Side-chain swaps in a minibinder against bacterial 3-dehydroquinate dehydratase

The target is a bacterial 3-dehydroquinate dehydratase.

Target sequence: MNENRTIALLHGCNLNLLGERDPEQYGEKKLGELEREFVNAARRGGISCITFQTNHEGELIEKIHELRKRVDGMVINPGAWTHYSYALHDALEMVAAPVVEVHLSDVANRKEEWRRHSVISDVCDLTISGKGMEGYMEALAWLTQRFGTGKADPSLRSG

Starting binder: SRERERRIIAELKNDARIDLFIAETFLRLYPNSKNSKISALNYMISAYLSLAEAYGRSDEPDAEKYAKEYKKLAAEKRVALEKVLQ

Structure prediction before any mutation:
């Protein structure tokens, strides 16, 4: 039973415009609809959610600091900060719970080389890309069986 | 209105699709986990109840029959869940 468990769903820059960008890469679903579907799916499984989106890197970092010891799991799609924000990397490293990095597009197959690299993946416990909304739902299922295990130590990952 | 009712029905069917995907994902990721089986059964029950409500609101042919079938499926999964919880 997942009683009294909380998952944070965090979105970074430009994702407030989801549903208004290239639908081949990002789909047609608006952010509010995505968040509502995730929160409702989690609630049907007995899990509470906190959602937050910002276009200000410092606000995302402060939100992570606020939540790092208060949530049982975290799902994050940081937008472009994925590719260059070492400040975000360090903030996520301090989260006490498991963290799943999610991307709507298939980042490995994007044209620009810089889009294929994540500076945060080595401090996340799982990375899911290119599965649209199903990637978020996979993250939810994965986290549900990880409550109470804490964040994996990146230095113990082979590879 | 009919348009609002169609939106409610579509949302319930979409919720069910999501919940069945989640249930399937638990069984795929954790095929030997009792906790995953419990989670999967809970999501299946939720999905079948959402479908029963969707067909209970529907005016399509045989909607009442489908609503009853989904209520029965939910009840069957509830029995399976109780057995796992023993």
């Amino acid at each position: 039973m997942n009683e009294n468990r909380t998952i944070a769903l965090l979105h970074g820059c430009n994702l407030n415009l989801l549903g208004e960008r290239d639908p081949e890469q990002y789909g047609e679903k608006k952010l509010g609809e995505l968040e509502r579907e995730f929160v409702n799916a989690a609630r049907r499984g007995g899990i509470s959610c906190i959602t937050f989106q910002t276009n200000h890197e410092g606000e995302l970092i402060e939100k992570i600091h606020e939540l790092r010891k208060r949530v049982d799991g975290m799902v994050i799609n940081p937008g472009a900060w994925t590719h260059y924000s070492y400040a975000l990397h360090d903030a996520l490293e301090m989260v006490a719970a498991p963290v799943v990095e999610v991307h709507l597009s298939d980042v490995a197959n994007r044209k620009e080389e810089w889009r294929r690299h994540s500076v945060i993946s080595d401090v996340c416990d799982l990375t899911i890309s290119g599965k649209g909304m199903e990637g978020y739902m996979e993250a939810l299922a994965w986290l549900t069986q990880r409550f109470g295990t804490g964040k994996a130590d990146p230095s113990l990952r082979s590879g | 209105s009919r348009e609002r009712e169609r939106r409610i029905i579509a949302e319930l069917k979409n919720d069910a699709r999501i919940d069945l995907f989640i249930a399937e994902t638990f069984l795929r990721l954790y095929p030997n986990s009792k906790n995953s089986k419990i989670s999967a059964l809970n999501y299946m029950i939720s999905a079948y109840l959402s479908l029963a409500e969707a067909y209970g609101r529907s005016d399509e042919p045989d909607a009442e029959k489908y609503a009853k079938e989904y209520k029965k499926l939910a009840a069957e999964k509830r029995v399976a869940l109780e057995k796992v919880l023993q």

All structures here are computed, as is every verdict on whether binding rises, falls or holds; none is measured.

Trial 1. F21V/F26A shrinks two side chains on the binder's first helix, where Phe21 rests on target Glu134 and Met137, and Phe26 on target Ala141, Thr144 and Gln145. The pair is expected to reduce affinity. Val21 only grazes Glu134, and Ala26 only grazes Ala141 and Gln145, so lost nonpolar burial is the likely cause.

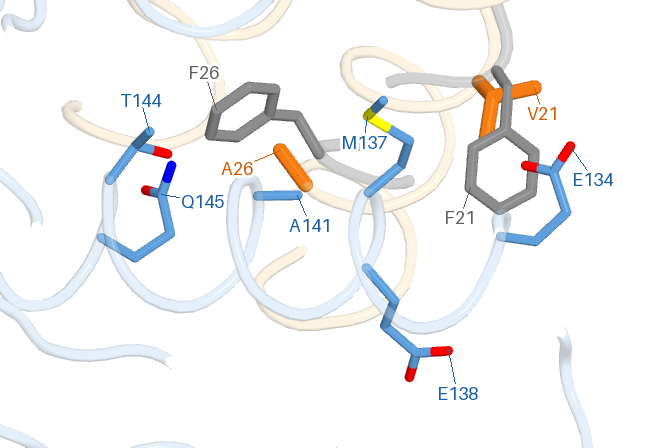
F21V/F26A near target Glu134, Met137, Ala141 and Gln145, with old side chains gray, new ones orange and target residues blue. In every panel, a dashed line is a polar contact in that particular model; some don't hold up in repeat predictions, and the text doesn't count them.

Trial 2. D15Y/Y43E replaces first-helix Asp15, salt-bridged to target Arg44, and second-helix Tyr43, which lies against target Gly45 and hydrogen-bonds to the backbone of Ala41 and Gly45. The variant is predicted to bind far more weakly, with no reliable placement on the target. Losing the charge pair, the tyrosine's contacts or both could be responsible.

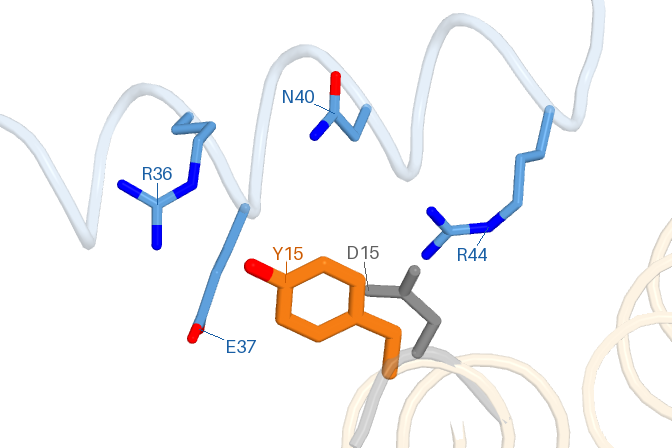
D15Y, overlaid on the earlier pose, near target Glu37, Asn40 and Arg44.

Trial 3. D15E/Y43M revisits the binder residues that hold target Arg44, Ala41 and Gly45. It is predicted to impair binding severely, and the binding mode is again uncertain. Glutamate keeps the charge, which casts suspicion on methionine's lack of a hydroxyl, although the longer acid may also fit poorly.

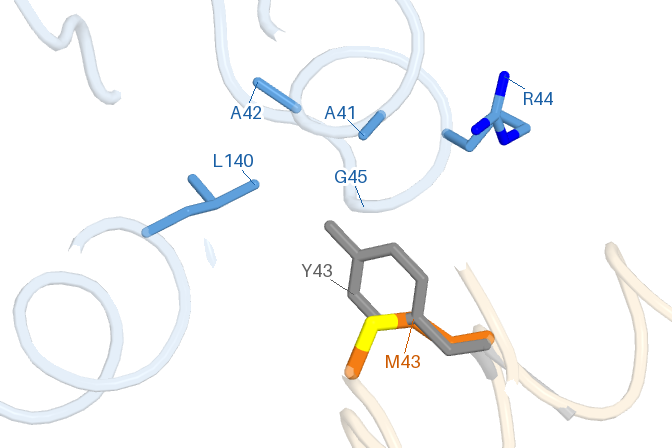
Y43M, overlaid on the earlier pose, near target Ala41, Arg44 and Gly45.

Trial 4. F21M/R28A changes the first helix at Phe21, which covers target Glu134 and Met137, and Arg28, which brushes target Glu138. Weaker binding is predicted. Met21 keeps both partners and Ala28 has none, while binder Leu29 and Tyr30 lose contacts with target Trp142. A flexible chain may support the helix less well than a ring, though the swaps cannot be separated.

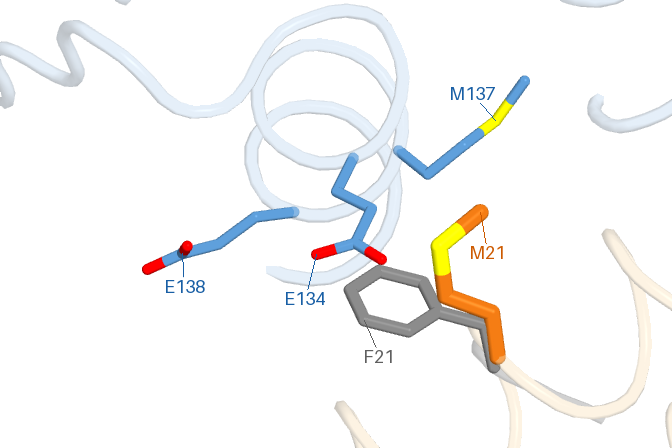
F21M beside target Glu134, Met137 and Glu138.

Trial 5. In I22F/R28Q, the outgoing first-helix residues are Ile22, packed against target Met137, and Arg28, at the fringe of target Glu138. The change is expected to reduce affinity. The binder adopts another pose, with Phe22 on target Leu140, Ala141 and Thr144 and Gln28 glancing off target Arg44. The ring may be too bulky for isoleucine's place.

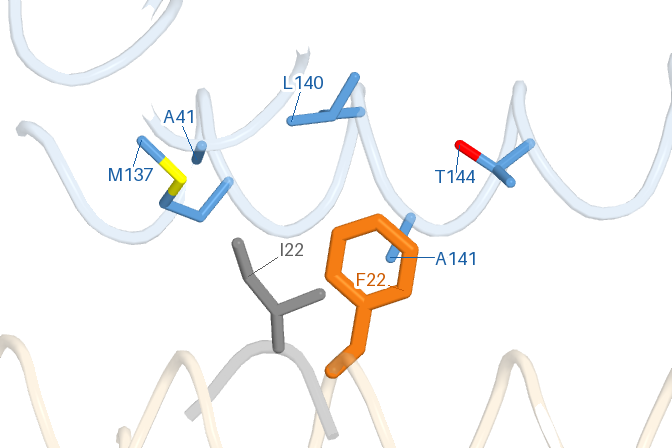
I22F among target Met137, Leu140, Ala141 and Thr144.

Trial 6. F26L/Y30F alters binder Phe26, lying over target Ala141, Thr144 and Gln145, and loop residue Tyr30, which contacts target Trp142 and Gln145 and hydrogen-bonds to the Trp142 backbone. Predicted affinity drops sharply, and no trustworthy pose emerges. Leucine may fit the ring's site badly, but this trial alone cannot clear the missing hydroxyl.

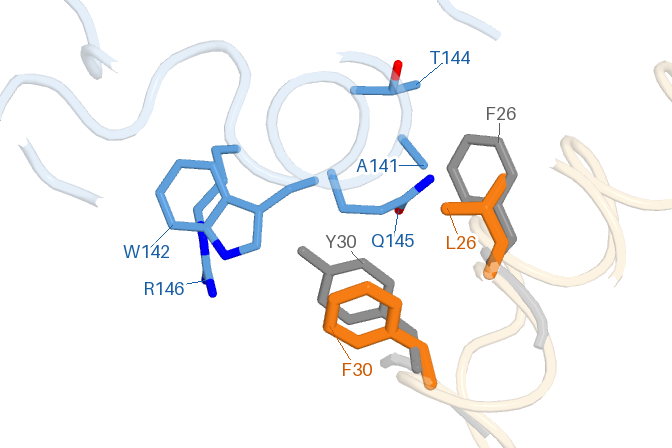
F26L/Y30F, overlaid on the earlier pose, near target Ala141, Trp142, Thr144 and Gln145.

Trial 7. Y30F/S36A removes hydroxyls from binder Tyr30, against target Trp142 and Gln145, and second-helix Ser36, also against Gln145. This design is predicted to bind more tightly and becomes the running best. Phe30 retains the packing without the hydrogen bond, while Ala36 touches Gln145 and gains a backbone hydrogen bond to it. Less polar side chains may be cheaper to bury here. The result also points to F26L as the trouble in trial 6.

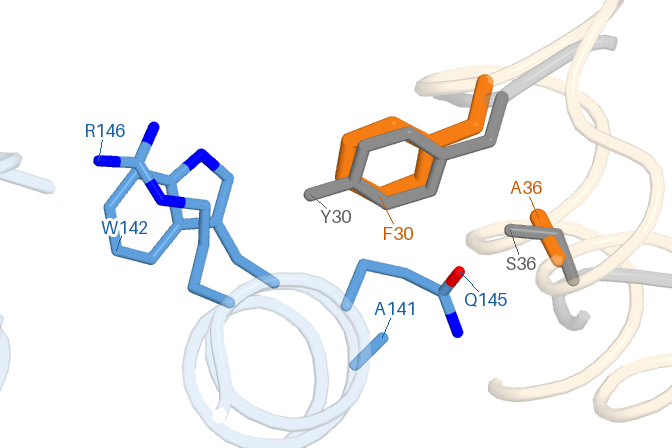
Y30F/S36A beside target Trp142 and Gln145.

Trial 8. On this new background, D15E/Y43N lengthens the binder's acid facing target Arg44 and shortens the residue bonded to the target backbone at Ala41 and Gly45. A large loss of affinity is expected, and the complex cannot be modelled with confidence. Asparagine can donate hydrogen bonds but probably lacks tyrosine's reach; Glu15 remains a possible contributor.

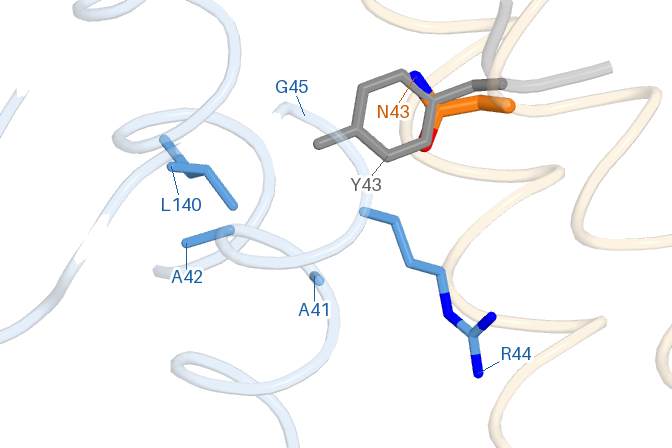
Y43N near target Ala41, Arg44 and Gly45.

Trial 9. F26Y/A36K enlarges binder Phe26, on target Ala141, Thr144 and Gln145, and binder Ala36, also on Gln145. The pair is predicted to impair binding greatly. Tyr26 keeps Ala141 and hydrogen-bonds to Thr144 but leaves Gln145, which Lys36 still touches, and binder Phe30 loses target Trp142. The added bulk and polarity plausibly disturb packing that a new hydrogen bond cannot replace.

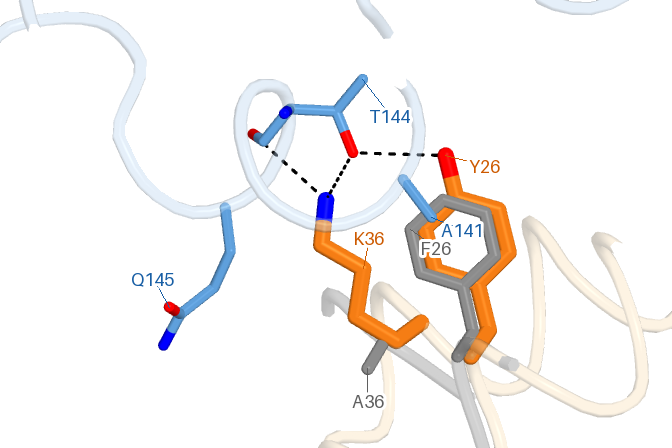
F26Y/A36K beside target Ala141, Thr144 and Gln145.

Trial 10. F21L/A36N exchanges the binder's ring over target Glu134 and Met137 and its alanine against target Gln145. The variant is predicted to bind more weakly. Leu21 preserves both contacts, but Asn36 scarcely reaches Gln145, and binder Phe26 and Ser39 lose their hold on it. Loosening around that glutamine may explain the decline, as may the missing ring.

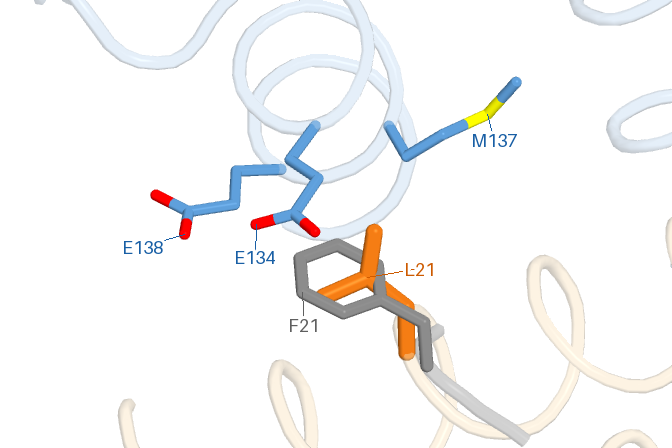
F21L beside target Glu134, Met137 and Glu138.

Trial 11. L29H/N35Q concerns first-helix Leu29, now resting on target Glu138, and second-helix Asn35, which skims target Gln145. Predicted affinity is essentially unchanged, and the running best stands. His29 has no lasting partner and Gln35 remains peripheral. Binder Ser33 takes up a hydrogen bond to Gln145 as Ser39 drops one, so gains and losses may cancel.

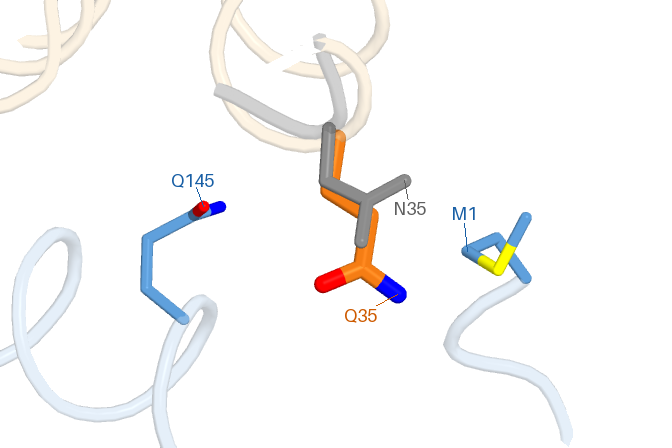
N35Q near target Met1 and Gln145.

Trial 12. F26H/F30E puts polar residues in place of the binder rings that span target Ala141, Trp142, Thr144 and Gln145. It is expected to reduce affinity drastically. The binder moves to another surface, where His26 meets target Ile50 and Thr51, and Glu30 pairs with target Lys63 but lies near the like-charged Glu66. The original site presumably depends on nonpolar cover from these rings.

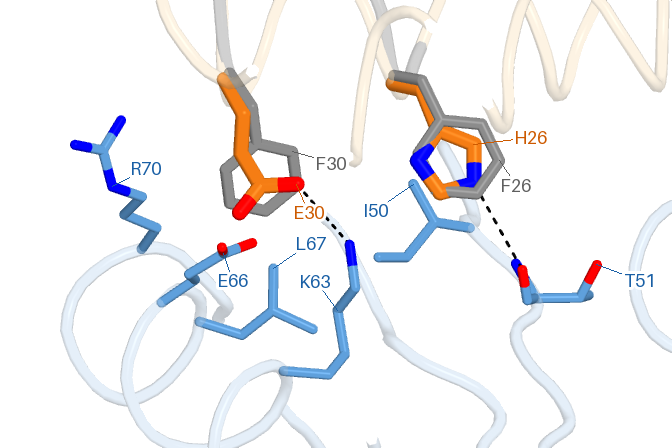
F26H/F30E, with the old binder laid onto the new pose, near target Ile50, Thr51, Lys63 and Glu66.

Trial 13. I18H/N35H introduces histidines for first-helix Ile18, against target Glu37 and Met137, and for binder Asn35, at the edge of target Gln145. Binding is predicted to stay about level, so neither swap is kept. His18 maintains both contacts and adds a hydrogen bond to Glu37, while His35 stays marginal. The new bond may merely repay the cost of burying a polar ring.

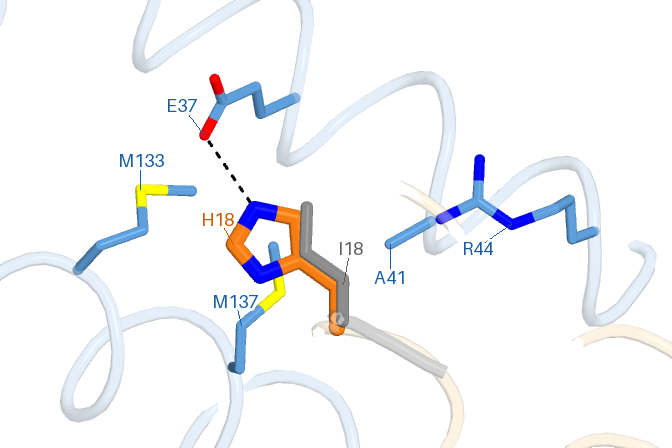
I18H among target Glu37, Arg44 and Met137.

Trial 14. R2K/S33D changes Arg2, near the binder's amino terminus and without a stable target partner, and loop residue Ser33, in slight contact with target Gln145. The pair is predicted to improve binding and becomes the running best. Lys2 also stays clear of the target, whereas Asp33 hydrogen-bonds to Gln145 and binder Ser39 ceases to. A carboxylate is a good acceptor for glutamine's amide, making S33D the likelier contributor, though it is never tested alone.

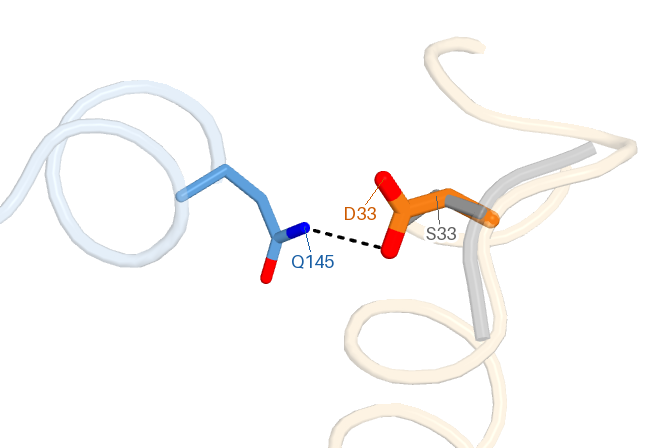
S33D beside target Gln145.

Trial 15. D19M/F30L replaces first-helix Asp19, also salt-bridged to target Arg44, and the loop's Phe30, on target Trp142 and Gln145. Much weaker binding is predicted, without a dependable pose. Methionine cannot form the salt bridge, and leucine offers tryptophan no aromatic face; either loss might suffice.

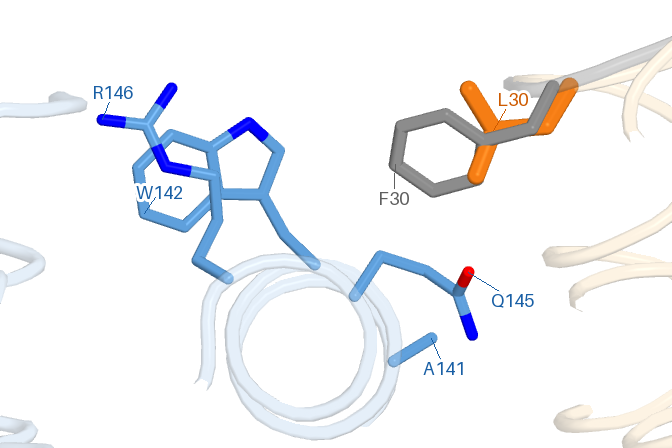
F30L near target Trp142 and Gln145.

Trial 16. L29K/Y43G swaps binder Leu29, here only brushing target Glu138, and binder Tyr43, still bonded to target Ala41 and Gly45. The change is expected to reduce affinity steeply, and the binder's position becomes uncertain. Since histidine was tolerated at 29, the likelier cause is Gly43, which removes the tyrosine's contacts and may destabilize the second helix.

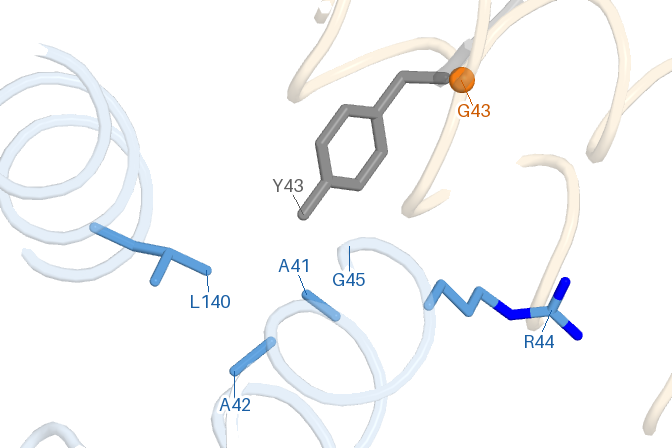
Y43G near target Ala41, Arg44 and Gly45.

Trial 17. I22F/A36L adds bulk at binder Ile22, on target Met137, and binder Ala36, now in light contact with target Gln145. The variant is predicted to bind far more weakly and yields no convincing complex. Crowding is a reasonable inference, since earlier enlargements at both positions also accompanied predicted losses.

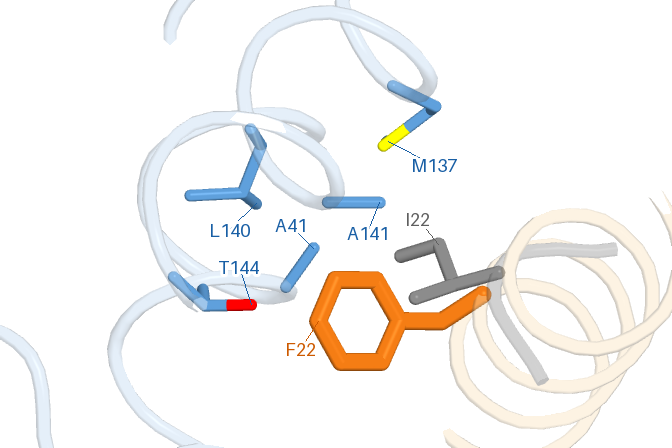
I22F near target Met137, Leu140, Ala141 and Thr144.

The best design overall comes from trial 14 and carries R2K/Y30F/S33D/S36A. Its interface is modelled with confidence, and it is predicted to bind far more tightly than the starting binder.

Final binder: SKERERRIIAELKNDARIDLFIAETFLRLFPNDKNAKISALNYMISAYLSLAEAYGRSDEPDAEKYAKEYKKLAAEKRVALEKVLQ

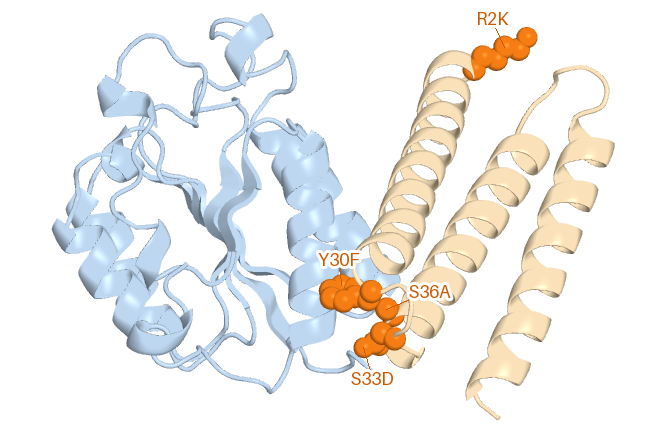
The final complex, with the target pale blue, the binder pale orange and side chains that differ from the start as orange spheres.

The predictions favor a nonpolar stripe on the binder, with Phe21 and Ile22 over target Met137, Phe26 over target Ala141, Thr144 and Gln145, and Phe30 against target Trp142. They favor polar anchors around it: binder Asp15 and Asp19 paired with target Arg44, Asp33 bonded to target Gln145, and Tyr43 reaching the target backbone at Ala41 and Gly45. Binder Asn14 bonds to target Glu37 and Arg28 pairs with target Glu138, while position 36 does best with a small alanine. Binder positions 18, 29 and 35 appear more forgiving.

Because every swap comes paired with another, these preferences are inferences. On that basis, the predictions argue against replacing Tyr43, Phe21 or Phe26, losing the ring at 30, disturbing the aspartates that face target Arg44, and adding bulk at binder positions 22 or 36.